Engineer: The target is isochorismate lyase from Pseudomonadota, possibly a single domain of it, and the binder is a nanobody.

Target sequence: MTATGEVLDLERMRADVARVLDCAPAEIGDDDNLIDLDLDSMRMLGLVLAWGNTGLPLEFSQLAEHTTLRQWWGVVQTLQAAQRA

Starting nanobody: EVQLVESGGGVVQPGGSLRLSCAASGFTFSDYDMEWVRQAPGKGPEWVSSIFFLGGSTLYADSVKGRFTISRDNSKNTLYLQMNSLRPEDTALYYCARGGGADGERYRSRFDYSSQGTLVTVSS

The predicted pose of the binder on its target:
């Protein structure tokens, strides 16, 4: 399979999370509980769809198991590494 | 009108178990994330657990992970919290809250409670 999308990085993900939460990226710490920052399942689905459009085979359940940006970055890194393999 | 009514609290000894219920009405229950929040005496509100309407994924605060289980029954419009291995620090007034829904609106802050809650006291 040929990779056709952009590669996500942590700072792009931080900016996207901040946008759906209507806050500044600086307000999203790597270990902050995103549920405490008012993340919900509909906003999470929006992120899954946006990040999936880069070609990443991201599923909603893979993010919904975790509460922090660091954990989400780990999921994305694993998926991106598998695509390069 | 949205109504959430908690029940199932009580006094138990350390190591005991309780099951809390939250009866919901006034909205399409199956279209909303639901949450449990607690407030211990003299402390601010603390998020305990969430259950998403999308896919039914569950999330827990580290302080309760492995001991508490959130669940829902959409046919009964009821949210549950099974609390096992209770500790004195779990003593609190427990509330359910409605989170985000399929309509994209966040109904209210999880820390803005208008319900009575249900009291859980863990003591020997």
């Amino acid at each position: 399979m040929t990779a056709t999308g952009e590669v996500l990085d942590l700072e792009r993900m931080r900016a996207d999370v901040a946008r759906v939460l209507d806050c500044a990226p600086a307000e999203i710490g790597d270990d902050d509980n995103l549920i405490d920052l008012d993340l919900d399942s509909m906003r999470m689905l929006g992120l899954v769809l946006a990040w999936g459009n880069t070609g990443l085979p991201l599923e909603f359940s893979q993010l919904a198991e975790h509460t922090t940006l660091r954990q989400w970055w780990g999921v994305v890194q694993t998926l991106q590494a598998a695509q390069r393999a | 009108e949205v109504q959430l009514v908690e029940s199932g609290g009580g006094v138990v000894q350390p190591g005991g178990s309780l099951r809390l219920s939250c009866a919901a009405s006034g909205f399409t229950f199956s279209d909303y994330d639901m949450e449990w929040v607690r407030q211990a005496p003299g402390k601010g509100p603390e998020w305990v657990s969430s259950i998403f309407f999308l896919g039914g994924s569950t999330l827990y605060a580290d302080s309760v992970k492995g001991r508490f289980t959130i669940s829902r029954d959409n046919s009964k419009n009821t949210l549950y919290l099974q609390m096992n291995s209770l500790r004195p620090e779990d003593t609190a007034l427990y509330y359910c809250a409605r989170g985000g829904g399929a309509d994209g609106e966040r109904y209210r802050s999880r820390f803005d409670y208008s319900s009575q809650g249900t009291l859980v006291t863990v003591s020997s």

Where do they meet?

Analyst: At a patch of helices and loops, where target I35, M42, M44, L45, F60 and A64 offer nonpolar surface beside polar S41 and charged D36, D38, D40 and R43. The structures and effects discussed here are computed predictions, plausible but unverified by measurement. Numbering is sequential along each chain, and residues are the nanobody's unless assigned to the target. The best design so far serves as the template.

Engineer: What do F52→Q, L59→K and R106→N do?

Analyst: They are predicted to diminish binding sharply, leaving no reliable pose. F52 lies against target I35, S41, M44, F60 and A64, while L59 covers target I35 and A64 through T67. Polar replacements probably suit that surface poorly, though R106 also loses its charge.

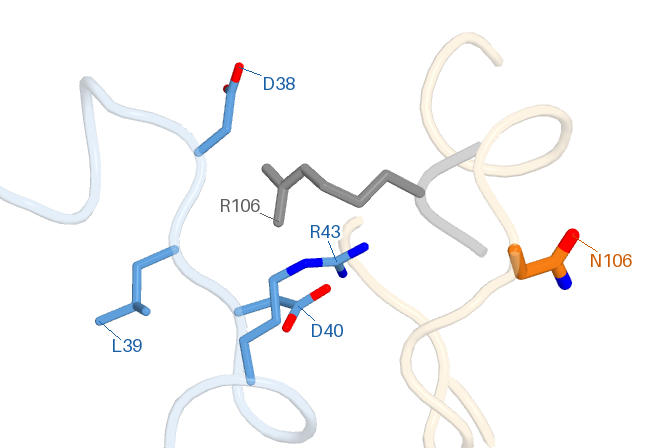
R106→N overlaid on the template's pose, with the old side chain gray, the new orange, and target D38, L39, D40 and R43 blue. Throughout, dashed lines are the polar contacts of just the one model drawn; the discussion ignores those that don't recur across predictions.

Engineer: And R106→N with S57→G and G100→A?

Analyst: This trial underperforms badly in silico and cannot be placed with confidence. S57 and G100 only graze the target, whereas R106 forms a salt bridge with target D38 and hydrogen-bonds to its backbone. Losing those may matter, as may altered loop flexibility.

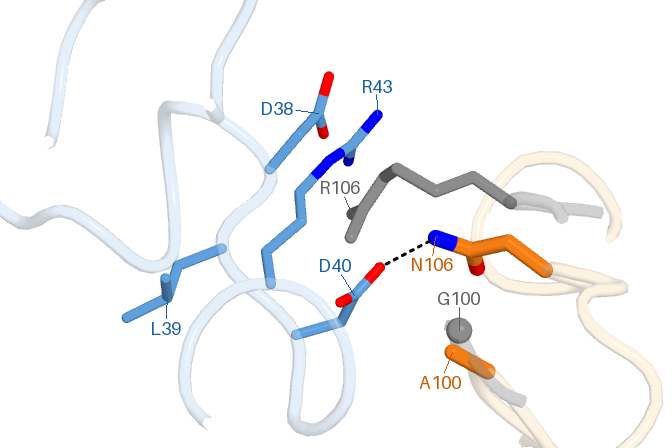
R106→N and G100→A near target D38, D40 and R43.

Engineer: How about F53→K, A102→F and F111→L?

Analyst: Predicted binding is greatly diminished, with no dependable pose. F53 rests on target M42 and A102 brushes it, so added charge or bulk there may be unwelcome. F111 has no lasting contact.

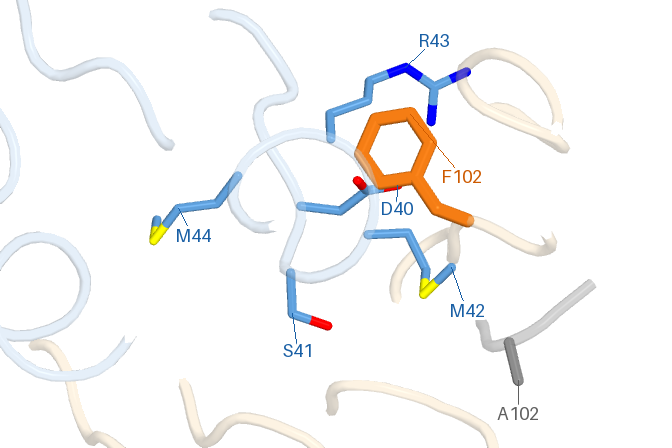
A102→F overlaid on the template's pose, beside target D40 through M44.

Engineer: What about F53→M, A102→I and R106→H?

Analyst: The variant roughly matches the template in silico and is not adopted. Nonpolar M53 still covers target M42, and I102 makes no steady contact. H106 touches target D38 and D40 without the old salt bridge, while R108 gains one to target D36, perhaps compensating.

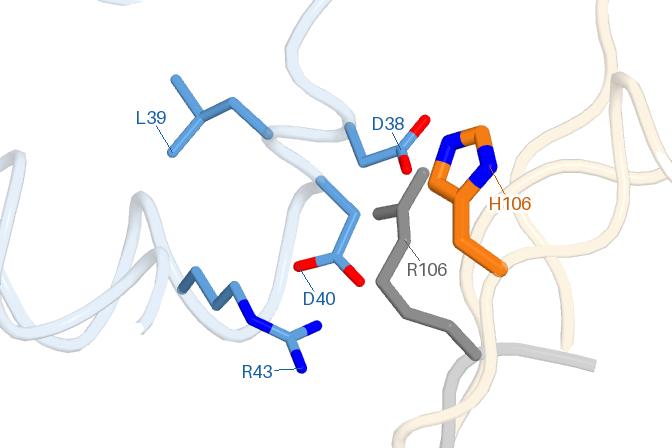
R106→H near target D38, D40 and R43.

Engineer: Suppose R106→H comes with D33→T.

Analyst: That pair underperforms severely in silico, and its placement is uncertain. D33 hydrogen-bonds to both the backbone and side chain of target S41, which neutral, branched threonine may not manage. Histidine's tolerance in the previous trial casts suspicion on D33→T, without isolating it.

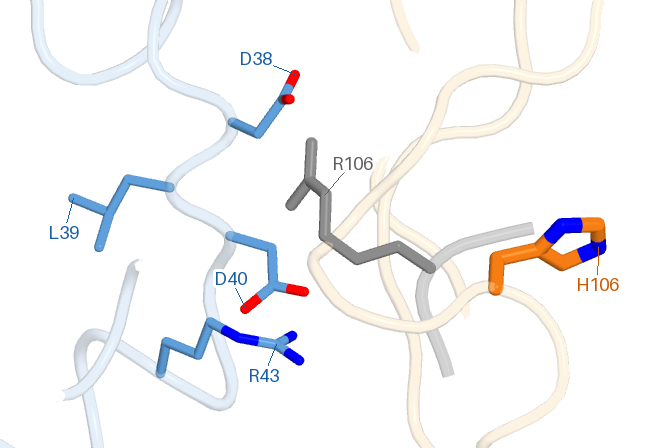
R106→H overlaid on the template's pose, near target D38, D40 and R43.

Engineer: What follows from E35→Y, S50→I and L54→S?

Analyst: Binding is expected to diminish greatly, and no clear pose emerges. Small, polar serine probably cannot replace L54 against target S41, M42, L45 and F60. The other substitutions add bulk where the nanobody skims target I35.

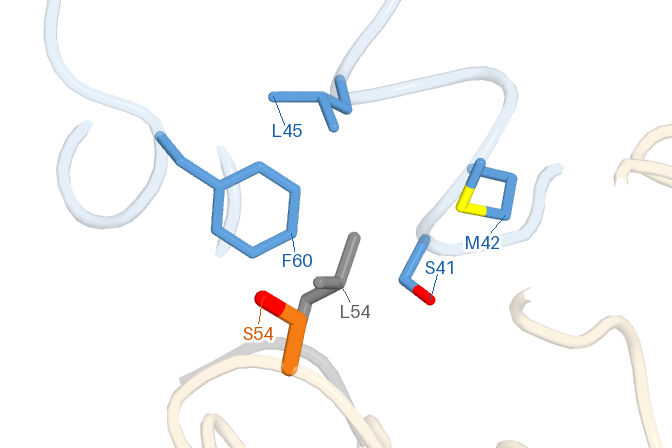
L54→S overlaid on the template's pose, with target S41, M42, L45 and F60.

Engineer: And S57→D, L59→I and R110→Y?

Analyst: They underperform by a wide margin in silico, without a trustworthy pose. The trial puts charge near target A64, reshapes the side chain at 59, and removes the arginine that hydrogen-bonds to the backbone of target I35. Any of these could contribute.

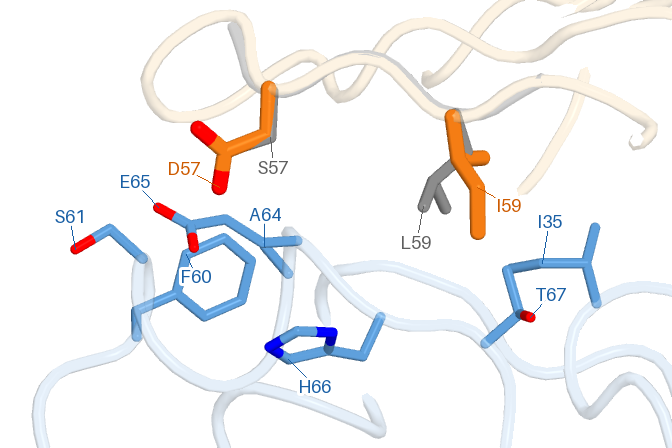
L59→I and S57→D overlaid on the template's pose, near target I35, F60, A64 and T67.

Engineer: What about L54→I with S57→F?

Analyst: This pair outperforms the start in silico and becomes the template. I54 keeps leucine's partners. Where serine only grazes target A64, F57 lies against target F60, S61 and A64, plausibly burying more nonpolar surface, though neither substitution is tested alone. R108 also gains contact with target D38, while L59 leaves target E65 and H66.

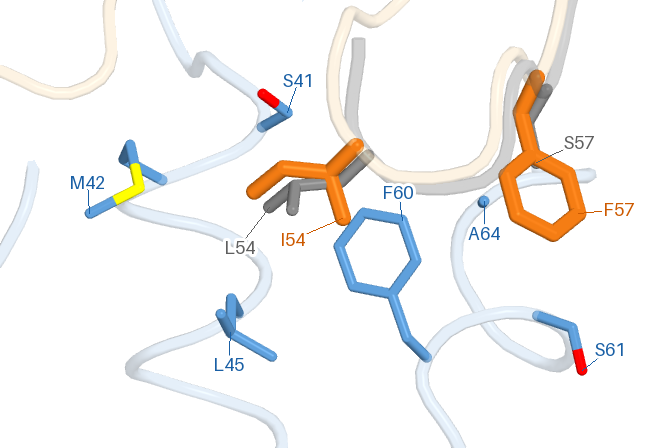
L54→I and S57→F with target M42, L45, F60, S61 and A64.

Engineer: How do F52→H, F53→S and R108→N fare?

Analyst: They are predicted to diminish binding steeply, leaving the pose unresolved. Both phenylalanines give way to more polar residues beside the target's methionines, and R108's salt bridge to target D38 is forfeited. Both changes could be costly.

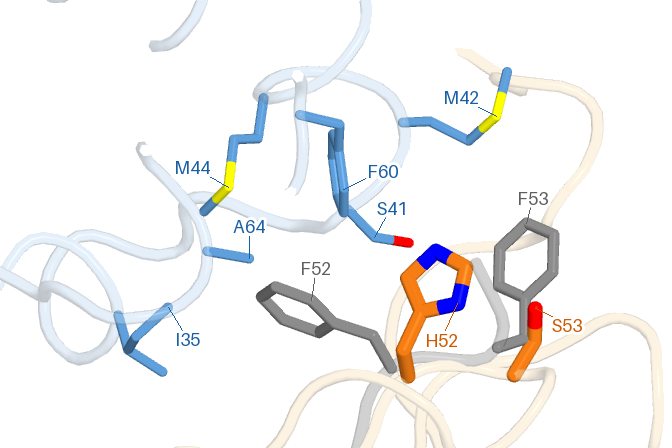
F52→H and F53→S overlaid on the template's pose, near target I35, M42, M44 and F60.

Engineer: And F52→M with F57→I?

Analyst: In silico, the pair underperforms heavily, with no credible placement. Both original rings touch target F60. Since the replacements are also nonpolar, ring shape or size probably matters at one or both positions.

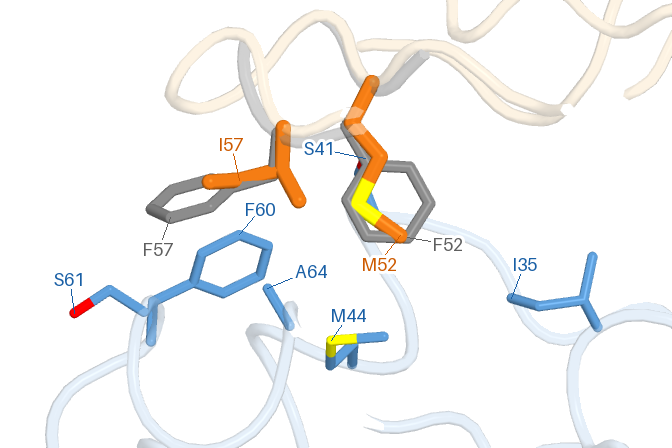
F52→M and F57→I with target I35, M44, F60, S61 and A64.

Engineer: What do F53→H and R108→K give?

Analyst: Much diminished predicted binding, and no settled pose. Histidine is a more polar neighbour for target M42. Lysine keeps the charge facing target D38 but lacks arginine's reach and broad hydrogen-bonding group. Either could be responsible.

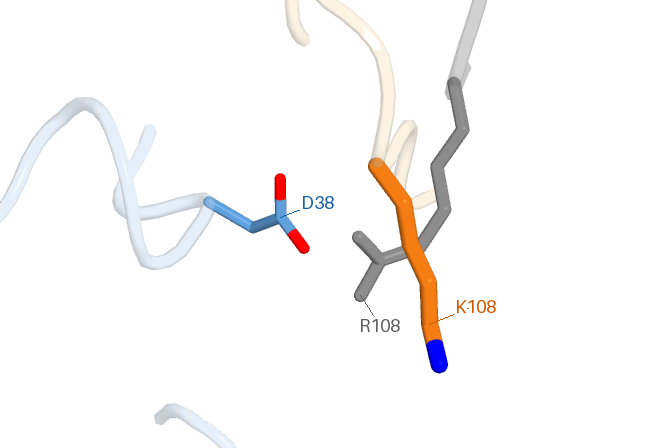
R108→K beside target D38.

Engineer: How about F52→L and I54→L?

Analyst: The variant underperforms in silico. L52 retains target M44 and F60 but loses target I35 and S41, and L54 loses target M42. D33 and F53 gain packing against target S41, apparently too little to offset the reduced coverage.

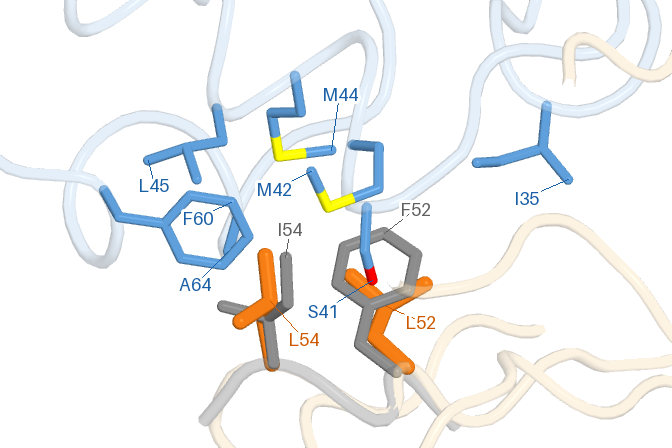
I54→L and F52→L among target I35, M42, M44, L45 and F60.

Engineer: And F52→W, F53→Y and R108→K?

Analyst: These are predicted to diminish binding. W52 keeps phenylalanine's partners and adds target D40, but Y53 only skims target S41 and M42. K108 loses the salt bridge to target D38, and R106 stops packing against target R43. Those losses may outweigh the larger ring's reach.

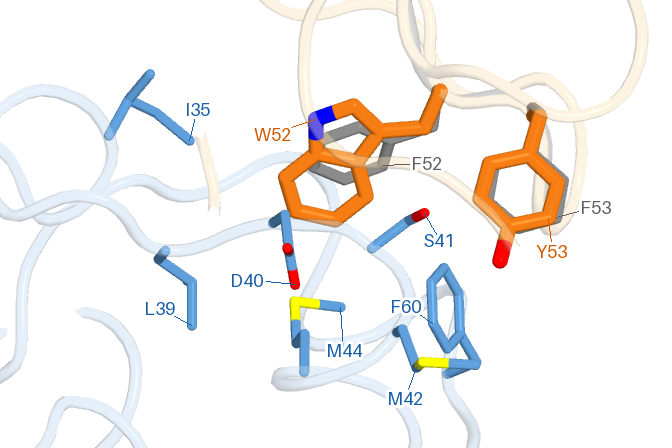
F52→W and F53→Y near target I35, D40, S41, M42 and F60.

Engineer: What happens with L59→F, F111→R and D112→G?

Analyst: The combination far outperforms the template in silico and replaces it. L59 by now rests only on target T67, whereas F59 also reaches target I35 and A64. W47 gains target D36 and F52 gains target D40, although E35 approaches the like-charged target D38. Broader packing is a plausible explanation, but positions 111 and 112, without steady target contact before or after, might help indirectly.

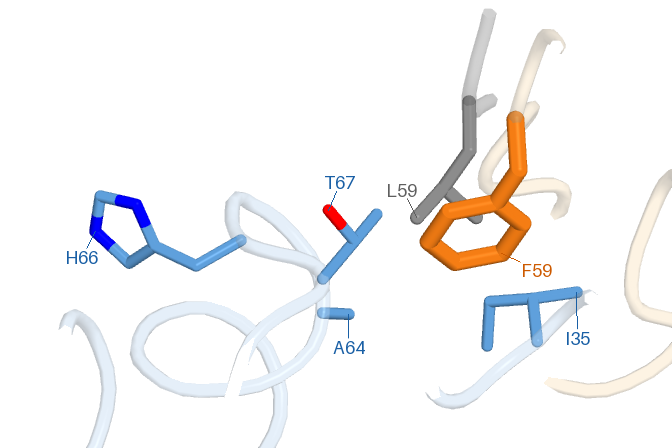
L59→F with target I35, A64, H66 and T67.

Engineer: What about F52→L, F53→I and R106→F?

Analyst: Modelled binding diminishes drastically, and the pose is uncertain. The rings facing target I35, M42, M44 and F60 are removed. In this template R106 hydrogen-bonds to the backbone of target L21, which a phenylalanine side chain cannot do.

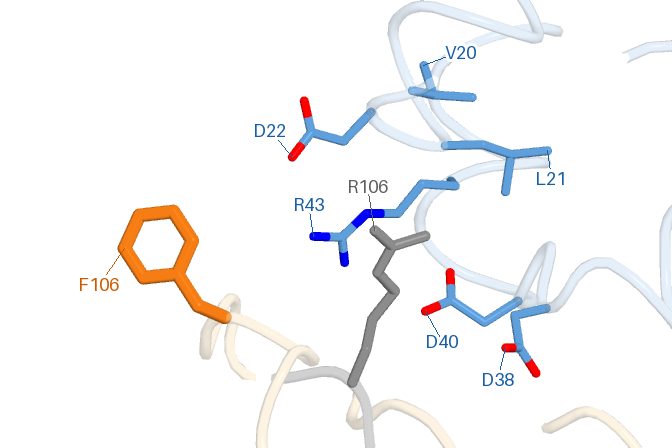
R106→F overlaid on the template's pose, near target L21, D38 and R43.

Engineer: And G101→W with R108→K?

Analyst: They underperform greatly in silico, with no convincing pose. G101 just brushes target M42, as R108 does target L21 and D38, so lost contacts explain little. Tryptophan might crowd or reshape the loop.

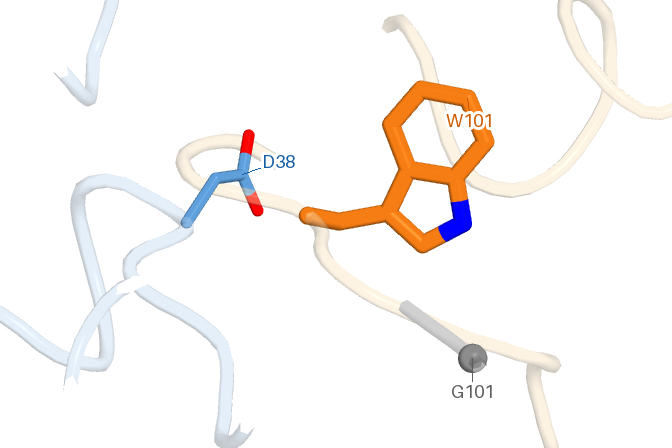
G101→W overlaid on the template's pose, with target D38.

Engineer: How do F57→H and G101→P fare?

Analyst: Binding is predicted to diminish sharply. H57 loses the packing against target F60, S61 and A64, and P101 holds no steady contact. I54 also leaves target M42, and R106 stops packing against target L21. Histidine's polarity and proline's rigidity may both contribute.

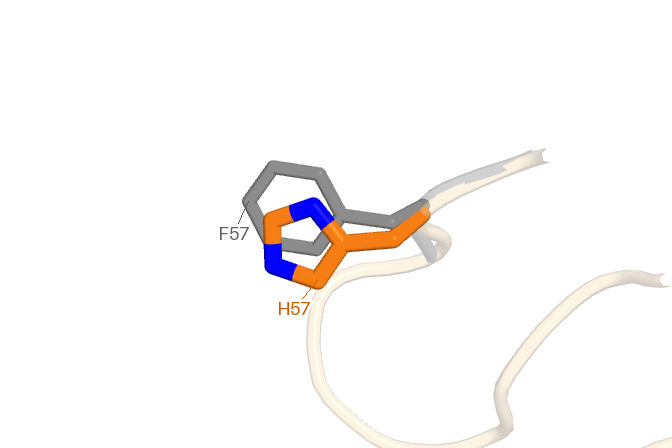
F57→H with the template overlaid on the new pose, and no target residue close enough to draw.

Engineer: What about G101→I, R108→K and R111→K?

Analyst: This trial underperforms in silico. The substituted positions touch the target lightly or without steady contact, before and after. However, I54 loses target M42 and G104 loses its backbone hydrogen bond to target R43. That suggests a loop shift that costs more than is gained by separating E35 from target D38.

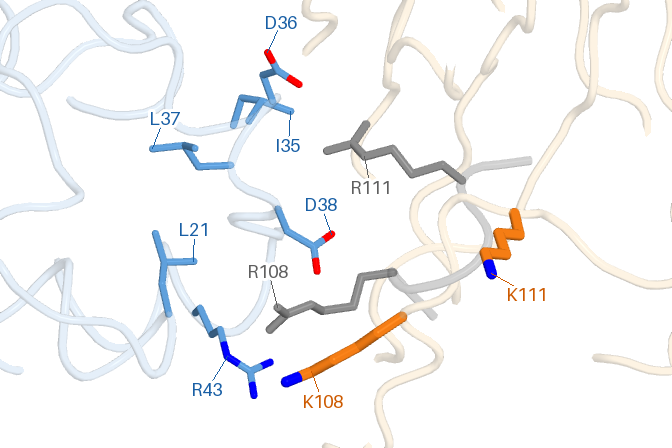
R108→K and R111→K near target L21, D36, D38 and R43.

Engineer: Which design comes out best?

Analyst: The one carrying L54→I, S57→F, L59→F, F111→R and D112→G. It far outperforms the start in silico, with a confidently predicted interface.

Its sequence: EVQLVESGGGVVQPGGSLRLSCAASGFTFSDYDMEWVRQAPGKGPEWVSSIFFIGGFTFYADSVKGRFTISRDNSKNTLYLQMNSLRPEDTALYYCARGGGADGERYRSRRGYSSQGTLVTVSS

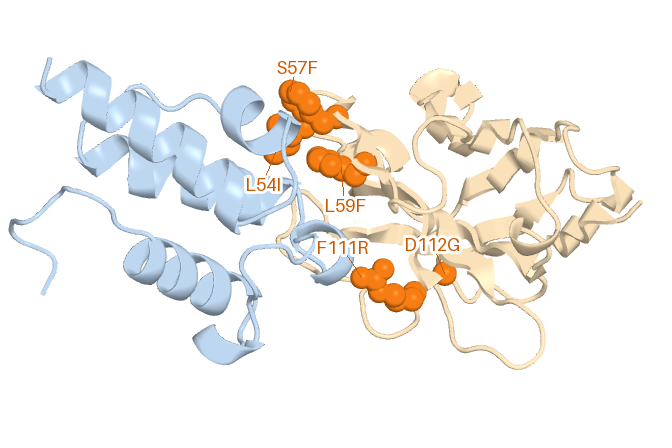
The whole final complex, with the target pale blue, the nanobody pale orange, and side chains that differ from the start as orange spheres.

Engineer: What does this target want from a binder?

Analyst: The predictions favor a broad nonpolar face on CDR2, the second recognition loop. Phenylalanines at 52, 57 and 59 together cover target I35, M44, F60 and A64, with W47 alongside. An aliphatic residue at 54 meets target M42 and L45, and a nonpolar one at 53 rests on target M42.

Around that face, they favor D33 hydrogen-bonding to target S41, glycine at 101, and the G104 backbone bond to target R43. R106 adds a hydrogen bond to the target's backbone, though histidine is tolerated there in one combination.

They disfavor polar replacements within the nonpolar face, exchanging F52 even for other hydrophobic residues, bulk or rigidity at 101, and replacing R108. Because every trial combines substitutions, these preferences at single positions remain inferences.